# Designing a minibinder against an NlpC/P60 domain

The binder covers a surface of helix, strand and loop on an NlpC/P60 domain-containing protein from Sphingomonadales, where nonpolar side chains lie among charged ones. Every structure and binding effect described here is a computed prediction, and nothing has been measured.

Target sequence: MSGDRIAAAAADLIGARFKLNGRDPQTGLDCVGVVLAALAVTGRTAPPLPPYSMRRTQLTPFDRLATGQGLRAVDGRSEAGDVLVFRTGPAQWHAAIALPCGQIVHAHAALRRVVGSPVPPDWTIVRHWRL

Starting binder sequence: MKIIKIIKIITTIITTIITMIRMIPKIRKLQQRLQQLRQQRRQRRQQGQQPDDDDDEDEEDQLEMMLPSIRNMLRQSFYYLLRLLSQ

In silico complex, binder last:
Amino acid sequence: MSGDRIAAAAADLIGARFKLNGRDPQTGLDCVGVVLAALAVTGRTAPPLPPYSMRRTQLTPFDRLATGQGLRAVDGRSEAGDVLVFRTGPAQWHAAIALPCGQIVHAHAALRRVVGSPVPPDWTIVRHWRL
Amino acid sequence: MKIIKIIKIITTIITTIITMIRMIPKIRKLQQRLQQLRQQRRQRRQQGQQPDDDDDEDEEDQLEMMLPSIRNMLRQSFYYLLRLLSQ
């Protein structure tokens, strides 16, 4: 199952440094970078992307990236390896990889690390993608 | 119980185990790094040096905030696994 491999790859990223627009676990990842690095286990190659700020961007470019990677929109409970996009505040969104037990892997700017955590209760899902 | 449900439960158990196995060495490495940073800070204070604006002090604070969350995540995954196995 692709989701199991994606979730395992995401768990391997825990502890990597945060870097805005980072795409390499060795030098740093942002939230899009975590998603792309986890998906790479399935043989996918990230397209070249312009620099991206999560605070000021509509979700349309991320939606185009997700469909270009072969992801499909799904409903219902998250499963391991799903890509989740949350609204975390006004004009703010954040991407993560789902783990079992309602947990996620994501790049945390304030902690300057890729972390695992439960989903914060005030985050709302605005996109739910599955390979 | 339908076979589709059984397969889903087994798959979830396997995925939970795999992610826990992957997390444990990451947690251990971060714990070791935190202990290293604490030793370096203690040695500087024994030498009478004041804390500086070094990135190592920021890293210590970041690890102190993140490690309890990740340990709790591992603990919750273990309890989740126990609930799945008791079905």
């Amino acid at each position: 199952m692709s989701g199991d491999r994606i979730a395992a790859a995401a768990a391997d990223l825990i502890g990597a440094r945060f870097k805005l627009n980072g795409r390499d676990p060795q030098t740093g990842l942002d939230c899009v970078g975590v998603v792309l690095a986890a998906l790479a286990v399935t043989g996918r190659t990230a397209p070249p992307l312009p620099p991206y700020s999560m605070r000021r961007t509509q979700l349309t470019p991320f939606d185009r990236l997700a469909t270009g990677q072969g992801l499909r929109a799904v409903d219902g409970r998250s499963e391991a390896g799903d890509v989740l996009v949350f609204r975390t505040g006004p004009a703010q969104w954040h991407a993560a990889i789902a783990l079992p037990c309602g947990q996620i892997v994501h790049a945390h700017a304030a902690l300057r690390r890729v972390v695992g955590s439960p989903v914060p209760p005030d985050w709302t899902i605005v996109r739910h993608w599955r390979l | 119980m339908k076979i589709i449900k059984i397969i889903k439960i087994i798959t979830t158990i396997i995925t939970t185990i795999i992610t826990m196995i992957r997390m444990i060495p990451k947690i251990r490495k971060l714990q070791q790094r935190l202990q290293q940073l604490r030793q370096q800070r203690r040695q500087r204070r024994q030498q009478g040096q004041q804390p500086d604006d070094d990135d190592d002090e920021d890293e210590e604070d970041q690890l102190e905030m993140m490690l309890p969350s990740i340990r709790n995540m591992l603990r919750q995954s273990f309890y989740y696994l126990l609930r799945l196995l008791s079905q």

The 87-residue binder meets the target with two helices. Helix 1 runs along target Asp4, Ala7, Asp12 and Ile14, while helix 2 reaches from target Leu111 and Arg113 to Pro100 and Cys101. All mutations are in the binder. Each design is made from and compared with the template, the best design so far.

## The two helices and their connecting loop

Q: What do Thr19Ile, Arg22Ile and Ile70Ser do to the starting design?

A: The modelled interface improves greatly, and this design becomes the template. Thr19 touched target Ala7; Ile19 also reaches Ala11 and Pro100. Ile22 gives up arginine's salt bridge to target Asp12 but lies against Ala8, Ala11 and Asp12, and binder Lys26 now supplies a bridge to that aspartate. Ser70 loses slight contact with target Ile14 and Gly116, while binder Thr16 and Leu30 also lose packing. Covering the alanines with nonpolar side chains plausibly helps, though no mutation is tested alone.

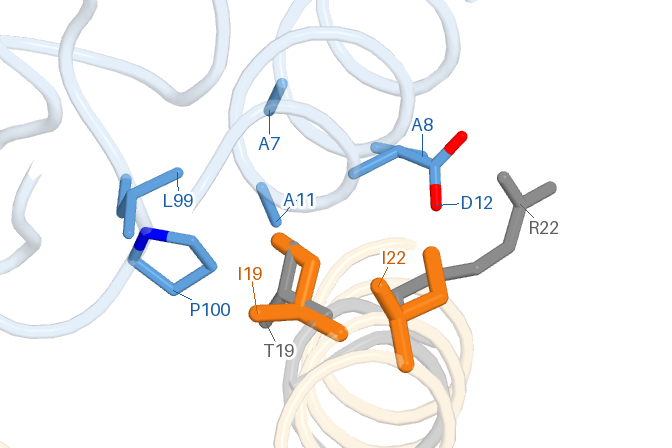
Thr19Ile and Arg22Ile near target Ala7, Ala8, Ala11, Asp12 and Pro100, with old side chains gray, new ones orange and target residues blue. These views use one predicted model apiece and draw its polar contacts as dashes; some don't hold up in repeat predictions, and the text doesn't count them.

Q: How does helix 2 respond to Met66Tyr and Met73Gln?

A: The predicted effect is strongly negative. In the template, Met66 rests against target Arg113 and Val115. Met73 contacts target Leu99, Gln103 and Gly116, with a backbone hydrogen bond to Gln103. The variant cannot be placed reliably, perhaps because a rigid ring and a polar amide are poor substitutes for flexible, nonpolar methionines.

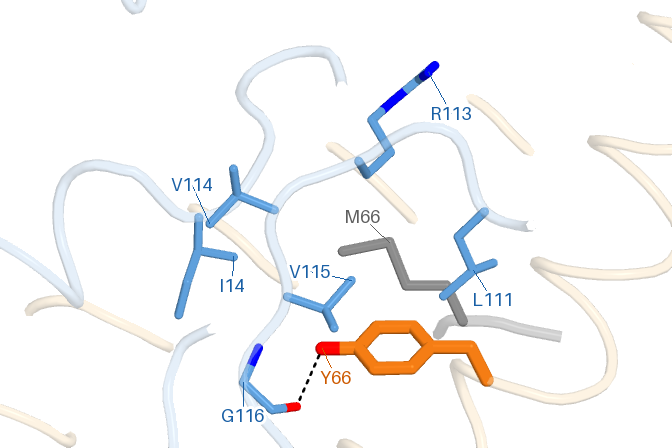
Met66Tyr with target Leu111, Arg113 and Val115.

Q: What follows from Leu30Tyr, Glu59Asp and Leu63Met?

A: This design comes out far behind in the prediction, with no dependable binding position. All three original residues lie near target Arg113: Leu30 grazes it, Leu63 leans on it, and Glu59 forms salt bridges with it and with target Arg17. The shorter aspartate may fall short of the arginines, but the other mutations could matter as much.

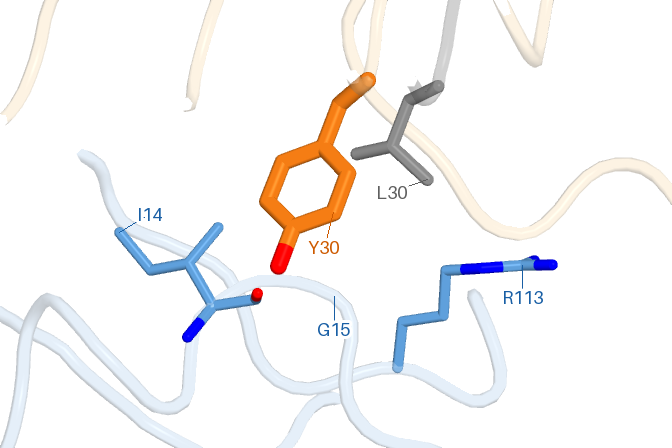
Leu30Tyr overlaid on the template's pose, near target Ile14, Gly15 and Arg113.

Q: What about Pro51Gln in the loop and Pro68Phe in helix 2?

A: The pair is predicted to boost binding and is carried forward into the template. Neither position holds a steady target contact, before or after. Elsewhere, binder Lys26 and Ser69 gain hydrogen bonds to the backbone of target Ile14 and Gly116, respectively, and Met73 reaches Ile14. Binder Ile19 loses target Ala7, Gln62 loses Arg112, and Glu59 loses its bridge to Arg113. Proline disrupts helical hydrogen bonding, so removing Pro68 may let helix 2 settle better, although the loop mutation could contribute.

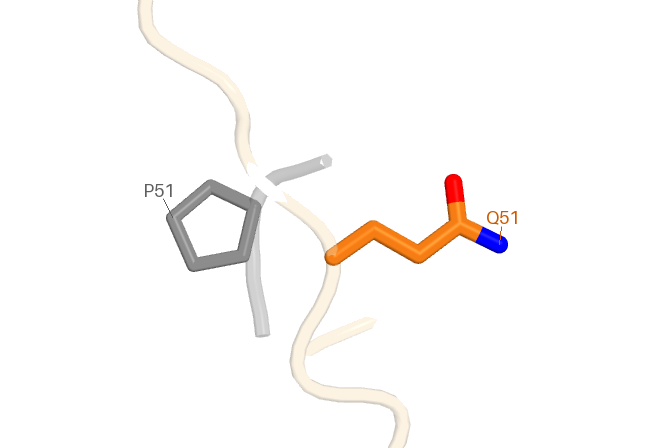
Pro51Gln, with no target residue close enough to be drawn.

Q: How do Ile22Pro and Gln51Pro affect the new template?

A: The modelled interface deteriorates sharply, and the binder's placement becomes uncertain. Position 51 has no steady target contact and held proline in earlier, well-placed designs, so suspicion falls on Pro22. It removes the isoleucine covering target Ala8, Ala11 and Asp12 and may bend helix 1.

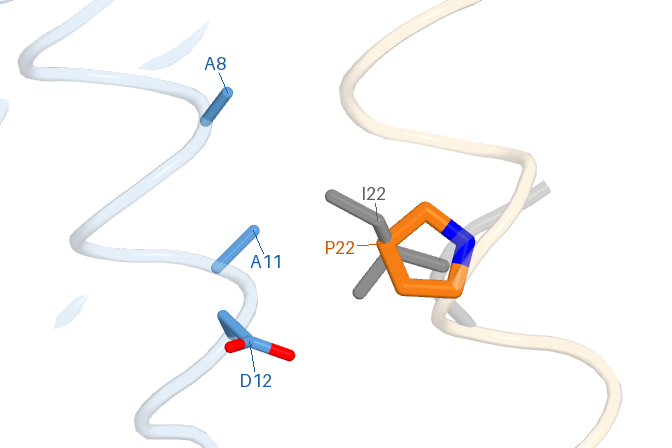
Ile22Pro overlaid on the template's pose, beside target Ala8, Ala11 and Asp12.

## Along the target's strands and first helix

Q: What happens with Ser69Glu and Tyr80Met?

A: The design is expected to be a much weaker binder, and no trustworthy arrangement emerges. Ser69 hydrogen-bonds to the backbone of target Gly116, a close approach that may leave little room for glutamate. Tyr80 covers target Pro100 and Cys101, and methionine lacks its flat ring. Either change could be responsible.

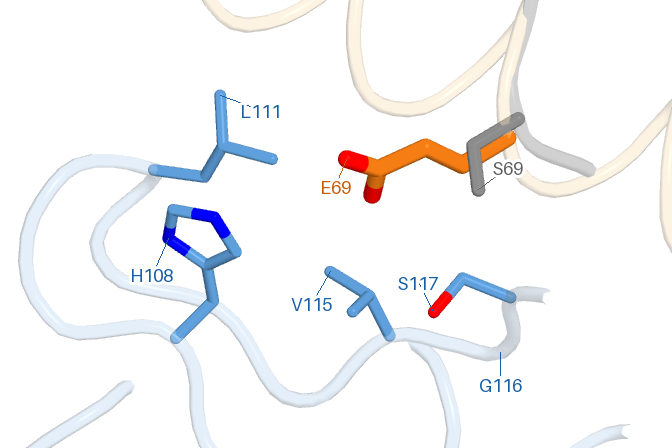
Ser69Glu overlaid on the template's pose, near target Val115, Gly116 and Ser117.

Q: Where do Thr15Ile and Met23Phe leave helix 1?

A: The prediction puts this design far behind, without a clear docking position. Thr15 touches and hydrogen-bonds to target Asp4, and isoleucine has no hydroxyl to offer. Met23 sits against target Ile14, where phenylalanine stays nonpolar but may fit less well.

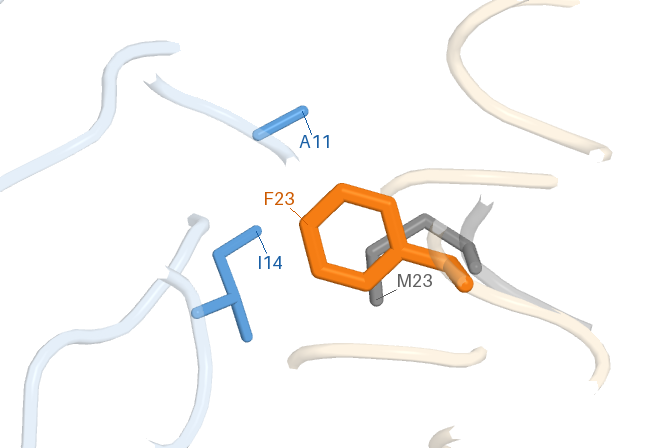
Met23Phe overlaid on the template's pose, next to target Ala11 and Ile14.

Q: What is the effect of Met66Glu with Met73Leu?

A: They are predicted to diminish binding greatly, and the binder adopts a different pose. Glu66 forms a salt bridge with target Arg112 in place of methionine's contacts with Arg113 and Val115. Leu73 meets target Leu111, away from Ile14, Leu99, Gln103 and Gly116. The new charge pair apparently does not make up for the original fit.

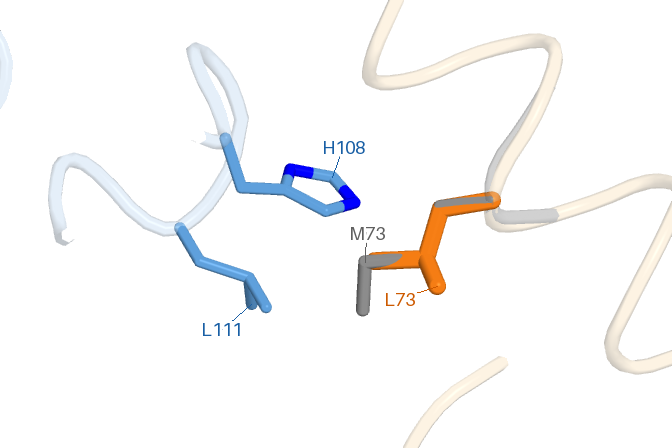
Met73Leu, with the old binder overlaid on the new pose, near target His108 and Leu111.

Q: How does the design fare with Glu59Ala, Met73Ala and Tyr80Met?

A: The predicted effect is heavily negative, leaving the binding geometry unresolved. Glu59 only brushes target Arg113 in this template, so the other changes seem likelier causes. Alanine is too short to span Met73's site between target Ile14, Leu99 and Gly116, and the ring over target Pro100 is gone too.

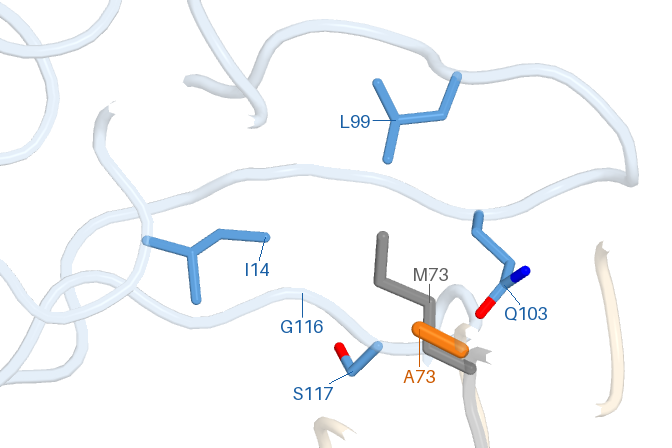
Met73Ala overlaid on the template's pose, among target Ile14, Leu99, Gln103 and Gly116.

Q: What results from pairing Met66Glu with Ser77Gln?

A: The modelled interface deteriorates markedly, again in a different pose. Glu66 leaves target Arg113 and Val115 to touch Ala109 and pair with Arg112. Gln77 loses serine's faint contact with target Gln103. Both Glu66 designs shift, this one with Met73 intact, suggesting that an acid here disturbs the original arrangement.

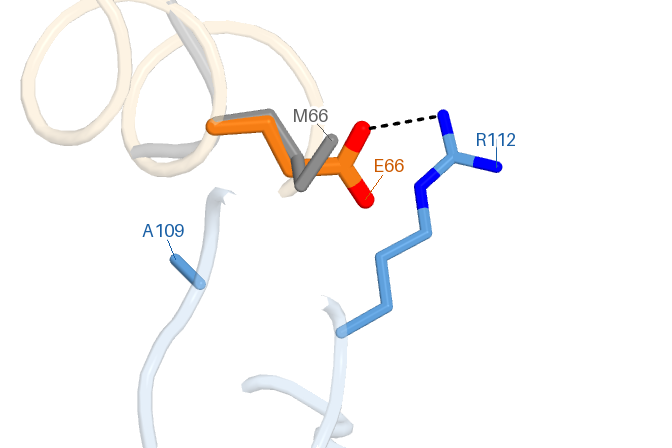
Met66Glu, with the old binder overlaid on the new pose, beside target Ala109 and Arg112.

## Around target Ala11, Ile14 and Leu111

Q: What comes of Ile22Tyr, Arg33Lys and Met65Gln?

A: A much weaker binder is expected, sitting differently on the target. Tyr22 has no steady contact, whereas isoleucine covered target Ala8, Ala11 and Asp12. Gln65 leaves target Leu111 and only skims Phe18, Met54, Gln92 and Ala109. Lys33 is clear of target Arg17 and Arg113, whose like charges lay close to Arg33. Any relief of repulsion seems outweighed by the lost nonpolar contacts.

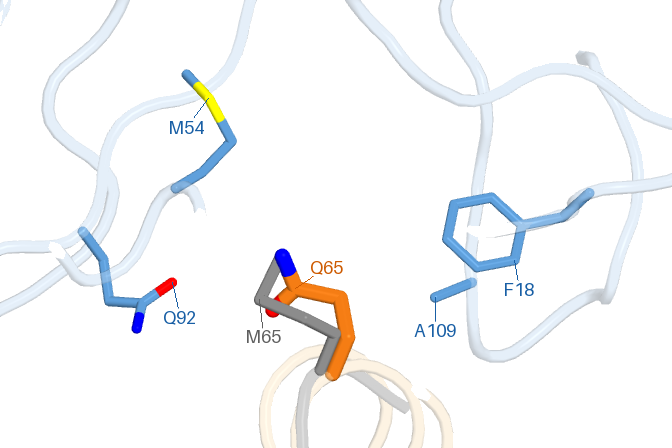
Met65Gln, with the old binder overlaid on the new pose, near target Phe18, Met54, Gln92 and Ala109.

Q: What do the leucines of Ile19Leu, Met23Leu and Tyr80Leu do?

A: They are predicted to diminish binding severely, and no convincing complex forms in the model. In the template, Ile19 meets target Ala11 and Pro100, Met23 meets Ile14, and Tyr80 meets Pro100 and Cys101. Leucine keeps each site nonpolar, so shape probably matters at one or more of them.

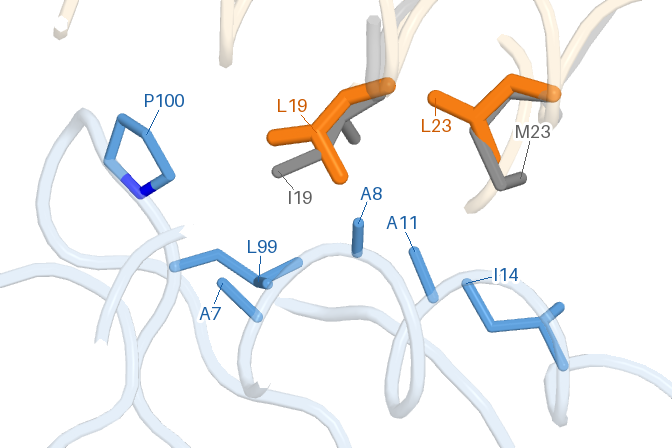
Ile19Leu and Met23Leu with target Ala11, Ile14 and Pro100.

Q: How do Ile18Arg, Gln62Leu and Arg83Tyr compare with the template?

A: The predicted effect is about neutral, so the template is kept. Arg18 lies more fully against target Ala8 than isoleucine did, Leu62 keeps glutamine's contact with target Leu111, and position 83 still has no steady partner. Binder Thr11 gains contact with target Met1, and Glu59 regains its bridge to target Arg113. Added contacts need not bring a predicted gain.

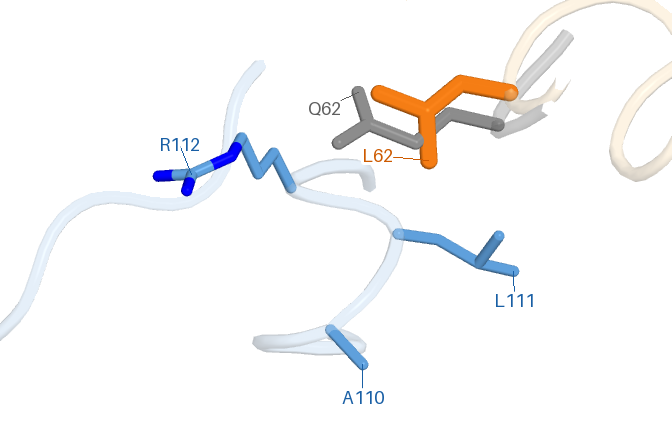
Gln62Leu beside target Ala110, Leu111 and Arg112.

## The polar groups around target Asp12 and Arg112

Q: What happens when helix 1 carries Lys8Gly, Met23Glu and Lys26Tyr?

A: The design falls far behind in the prediction and cannot be positioned with confidence. Gly8 removes a salt bridge to target Glu79, and Glu23 puts charge where methionine met target Ile14. Lys26 lies along target Asp12 and Ile14, hydrogen-bonds to both backbones and forms a salt bridge with Asp12. Tyrosine lacks the charge for that role, though any of these mutations could be costly.

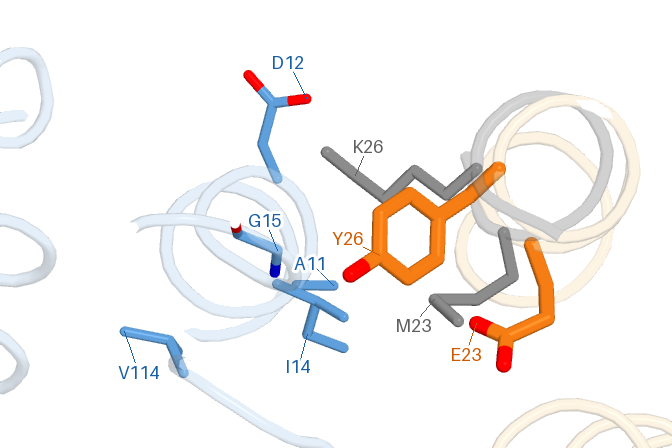
Lys26Tyr and Met23Glu overlaid on the template's pose, near target Ala11, Asp12 and Ile14.

Q: What is the outcome of Met23Arg, Gln62His and Gln76Met?

A: The predicted effect is strongly negative. Arg23 still touches target Ile14, His62 keeps Leu111 and adds a hydrogen bond to Arg112, and Met76 makes fuller contact with Gln103. Binder Ile19 regains target Ala7. However, binder Ile22 loses target Ala11, and Lys26 loses its packing against Asp12 and its hydrogen bond to Ile14. Arg23 may unsettle these neighbours, but the contacts do not fully explain so large a drop.

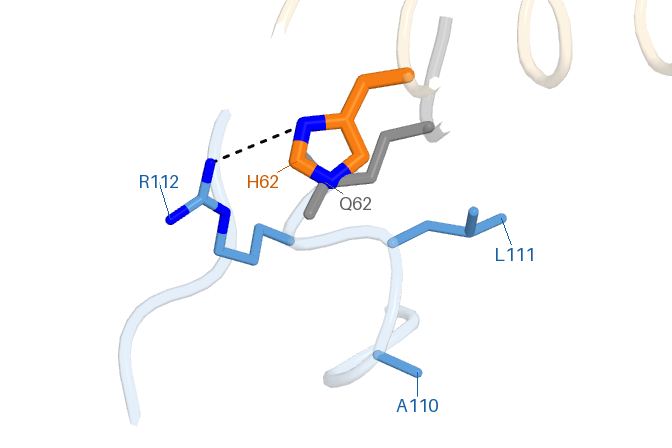
Gln62His beside target Ala110, Leu111 and Arg112.

Q: How does the template take Lys26Leu, Arg33Lys and Gln62Glu?

A: The modelled interface deteriorates greatly, with no reliable placement. Leucine cannot reproduce Lys26's polar bonds to target Asp12 and Ile14. Lys33 keeps a positive charge at a position near the target's arginines, and Glu62 puts an acid where glutamine met target Leu111. Losing Lys26 is a plausible cause, though not an isolated one.

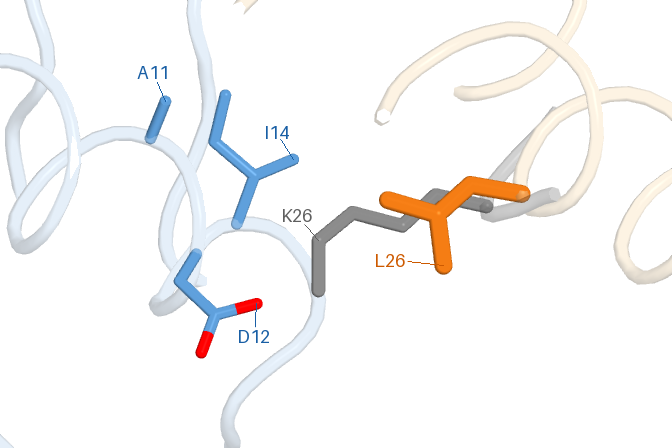
Lys26Leu overlaid on the template's pose, by target Ala11, Asp12 and Ile14.

Q: What do Lys26Ile, Glu59Lys and Gln76Leu bring?

A: This is expected to be a far weaker binder, and its pose is uncertain. Isoleucine also lacks the amino group that engages target Asp12 and the Ile14 backbone. Lys59 may be repelled by target Arg113, while Leu76 replaces a residue in only marginal contact with target Cys101 and Gln103.

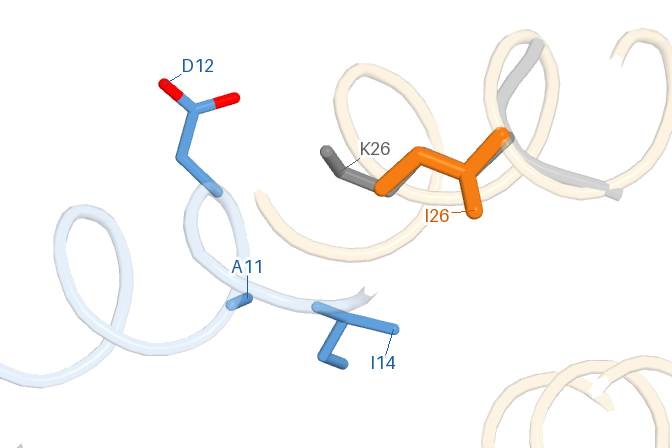
Lys26Ile overlaid on the template's pose, by target Ala11, Asp12 and Ile14.

Q: How do Lys26Tyr and Gln62Asn fare together?

A: They come out far behind in the prediction, with no settled binding mode. The shorter Asn62 may lose its reach to target Leu111, and Tyr26 cannot form the salt bridge with target Asp12. Every design replacing Lys26 suffers, which points to that lysine, although each carries other mutations.

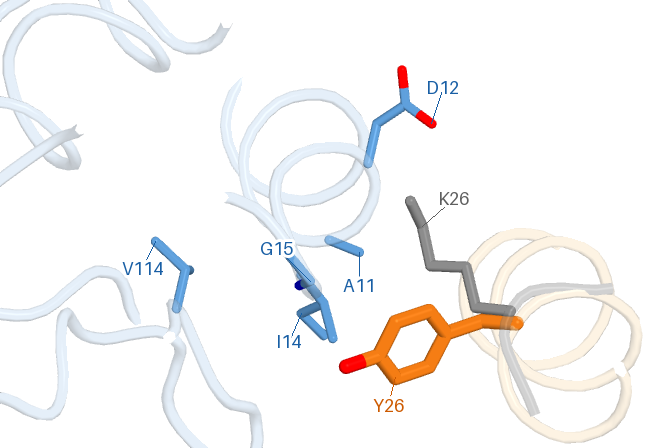
Lys26Tyr overlaid on the template's pose, near target Asp12, Ile14 and Gly15.

## What this target wants from a binder

The best design carries Thr19Ile, Arg22Ile, Pro51Gln, Pro68Phe and Ile70Ser. Its interface is modelled with confidence, and it comes out far ahead of the start in the prediction.

Final binder sequence: MKIIKIIKIITTIITTIIIMIIMIPKIRKLQQRLQQLRQQRRQRRQQGQQQDDDDDEDEEDQLEMMLFSSRNMLRQSFYYLLRLLSQ

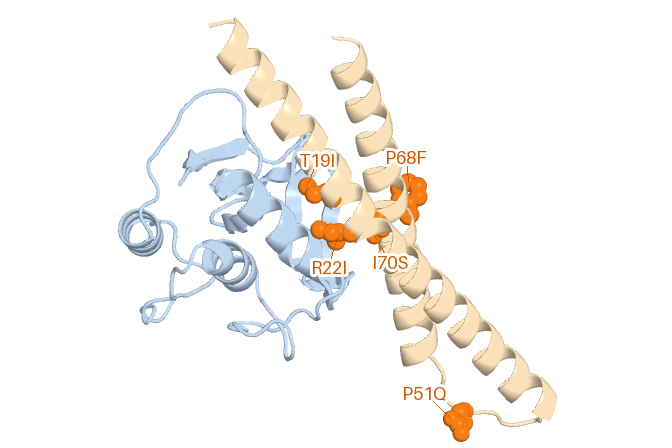
The final complex, with the target pale blue, the binder pale orange and the side chains that differ from the start as orange spheres.

On binder helix 1, the predictions favor isoleucines at 19 and 22 over the target's Ala8, Ala11 and Pro100, methionine at 23 against Ile14, and lysine at 26 to engage Asp12 and the nearby backbone. Binder Lys8 and Thr15 add polar links to target Glu79 and Asp4.

On helix 2, they favor flexible methionines at 65, 66 and 73, against the target's Leu111, Val115 and the Ile14–Leu99 patch, respectively. A small hydrogen-bonding serine suits position 69 beside target Gly116, and tyrosine suits position 80 over target Pro100 and Cys101. Position 62 accepts glutamine or leucine against target Leu111.

The predictions argue against proline within the contacting helices, an acid at 66, loss of the charge at 26, and assuming that one nonpolar side chain can stand in for another. Because the mutations come in groups, these preferences for individual positions remain inferences.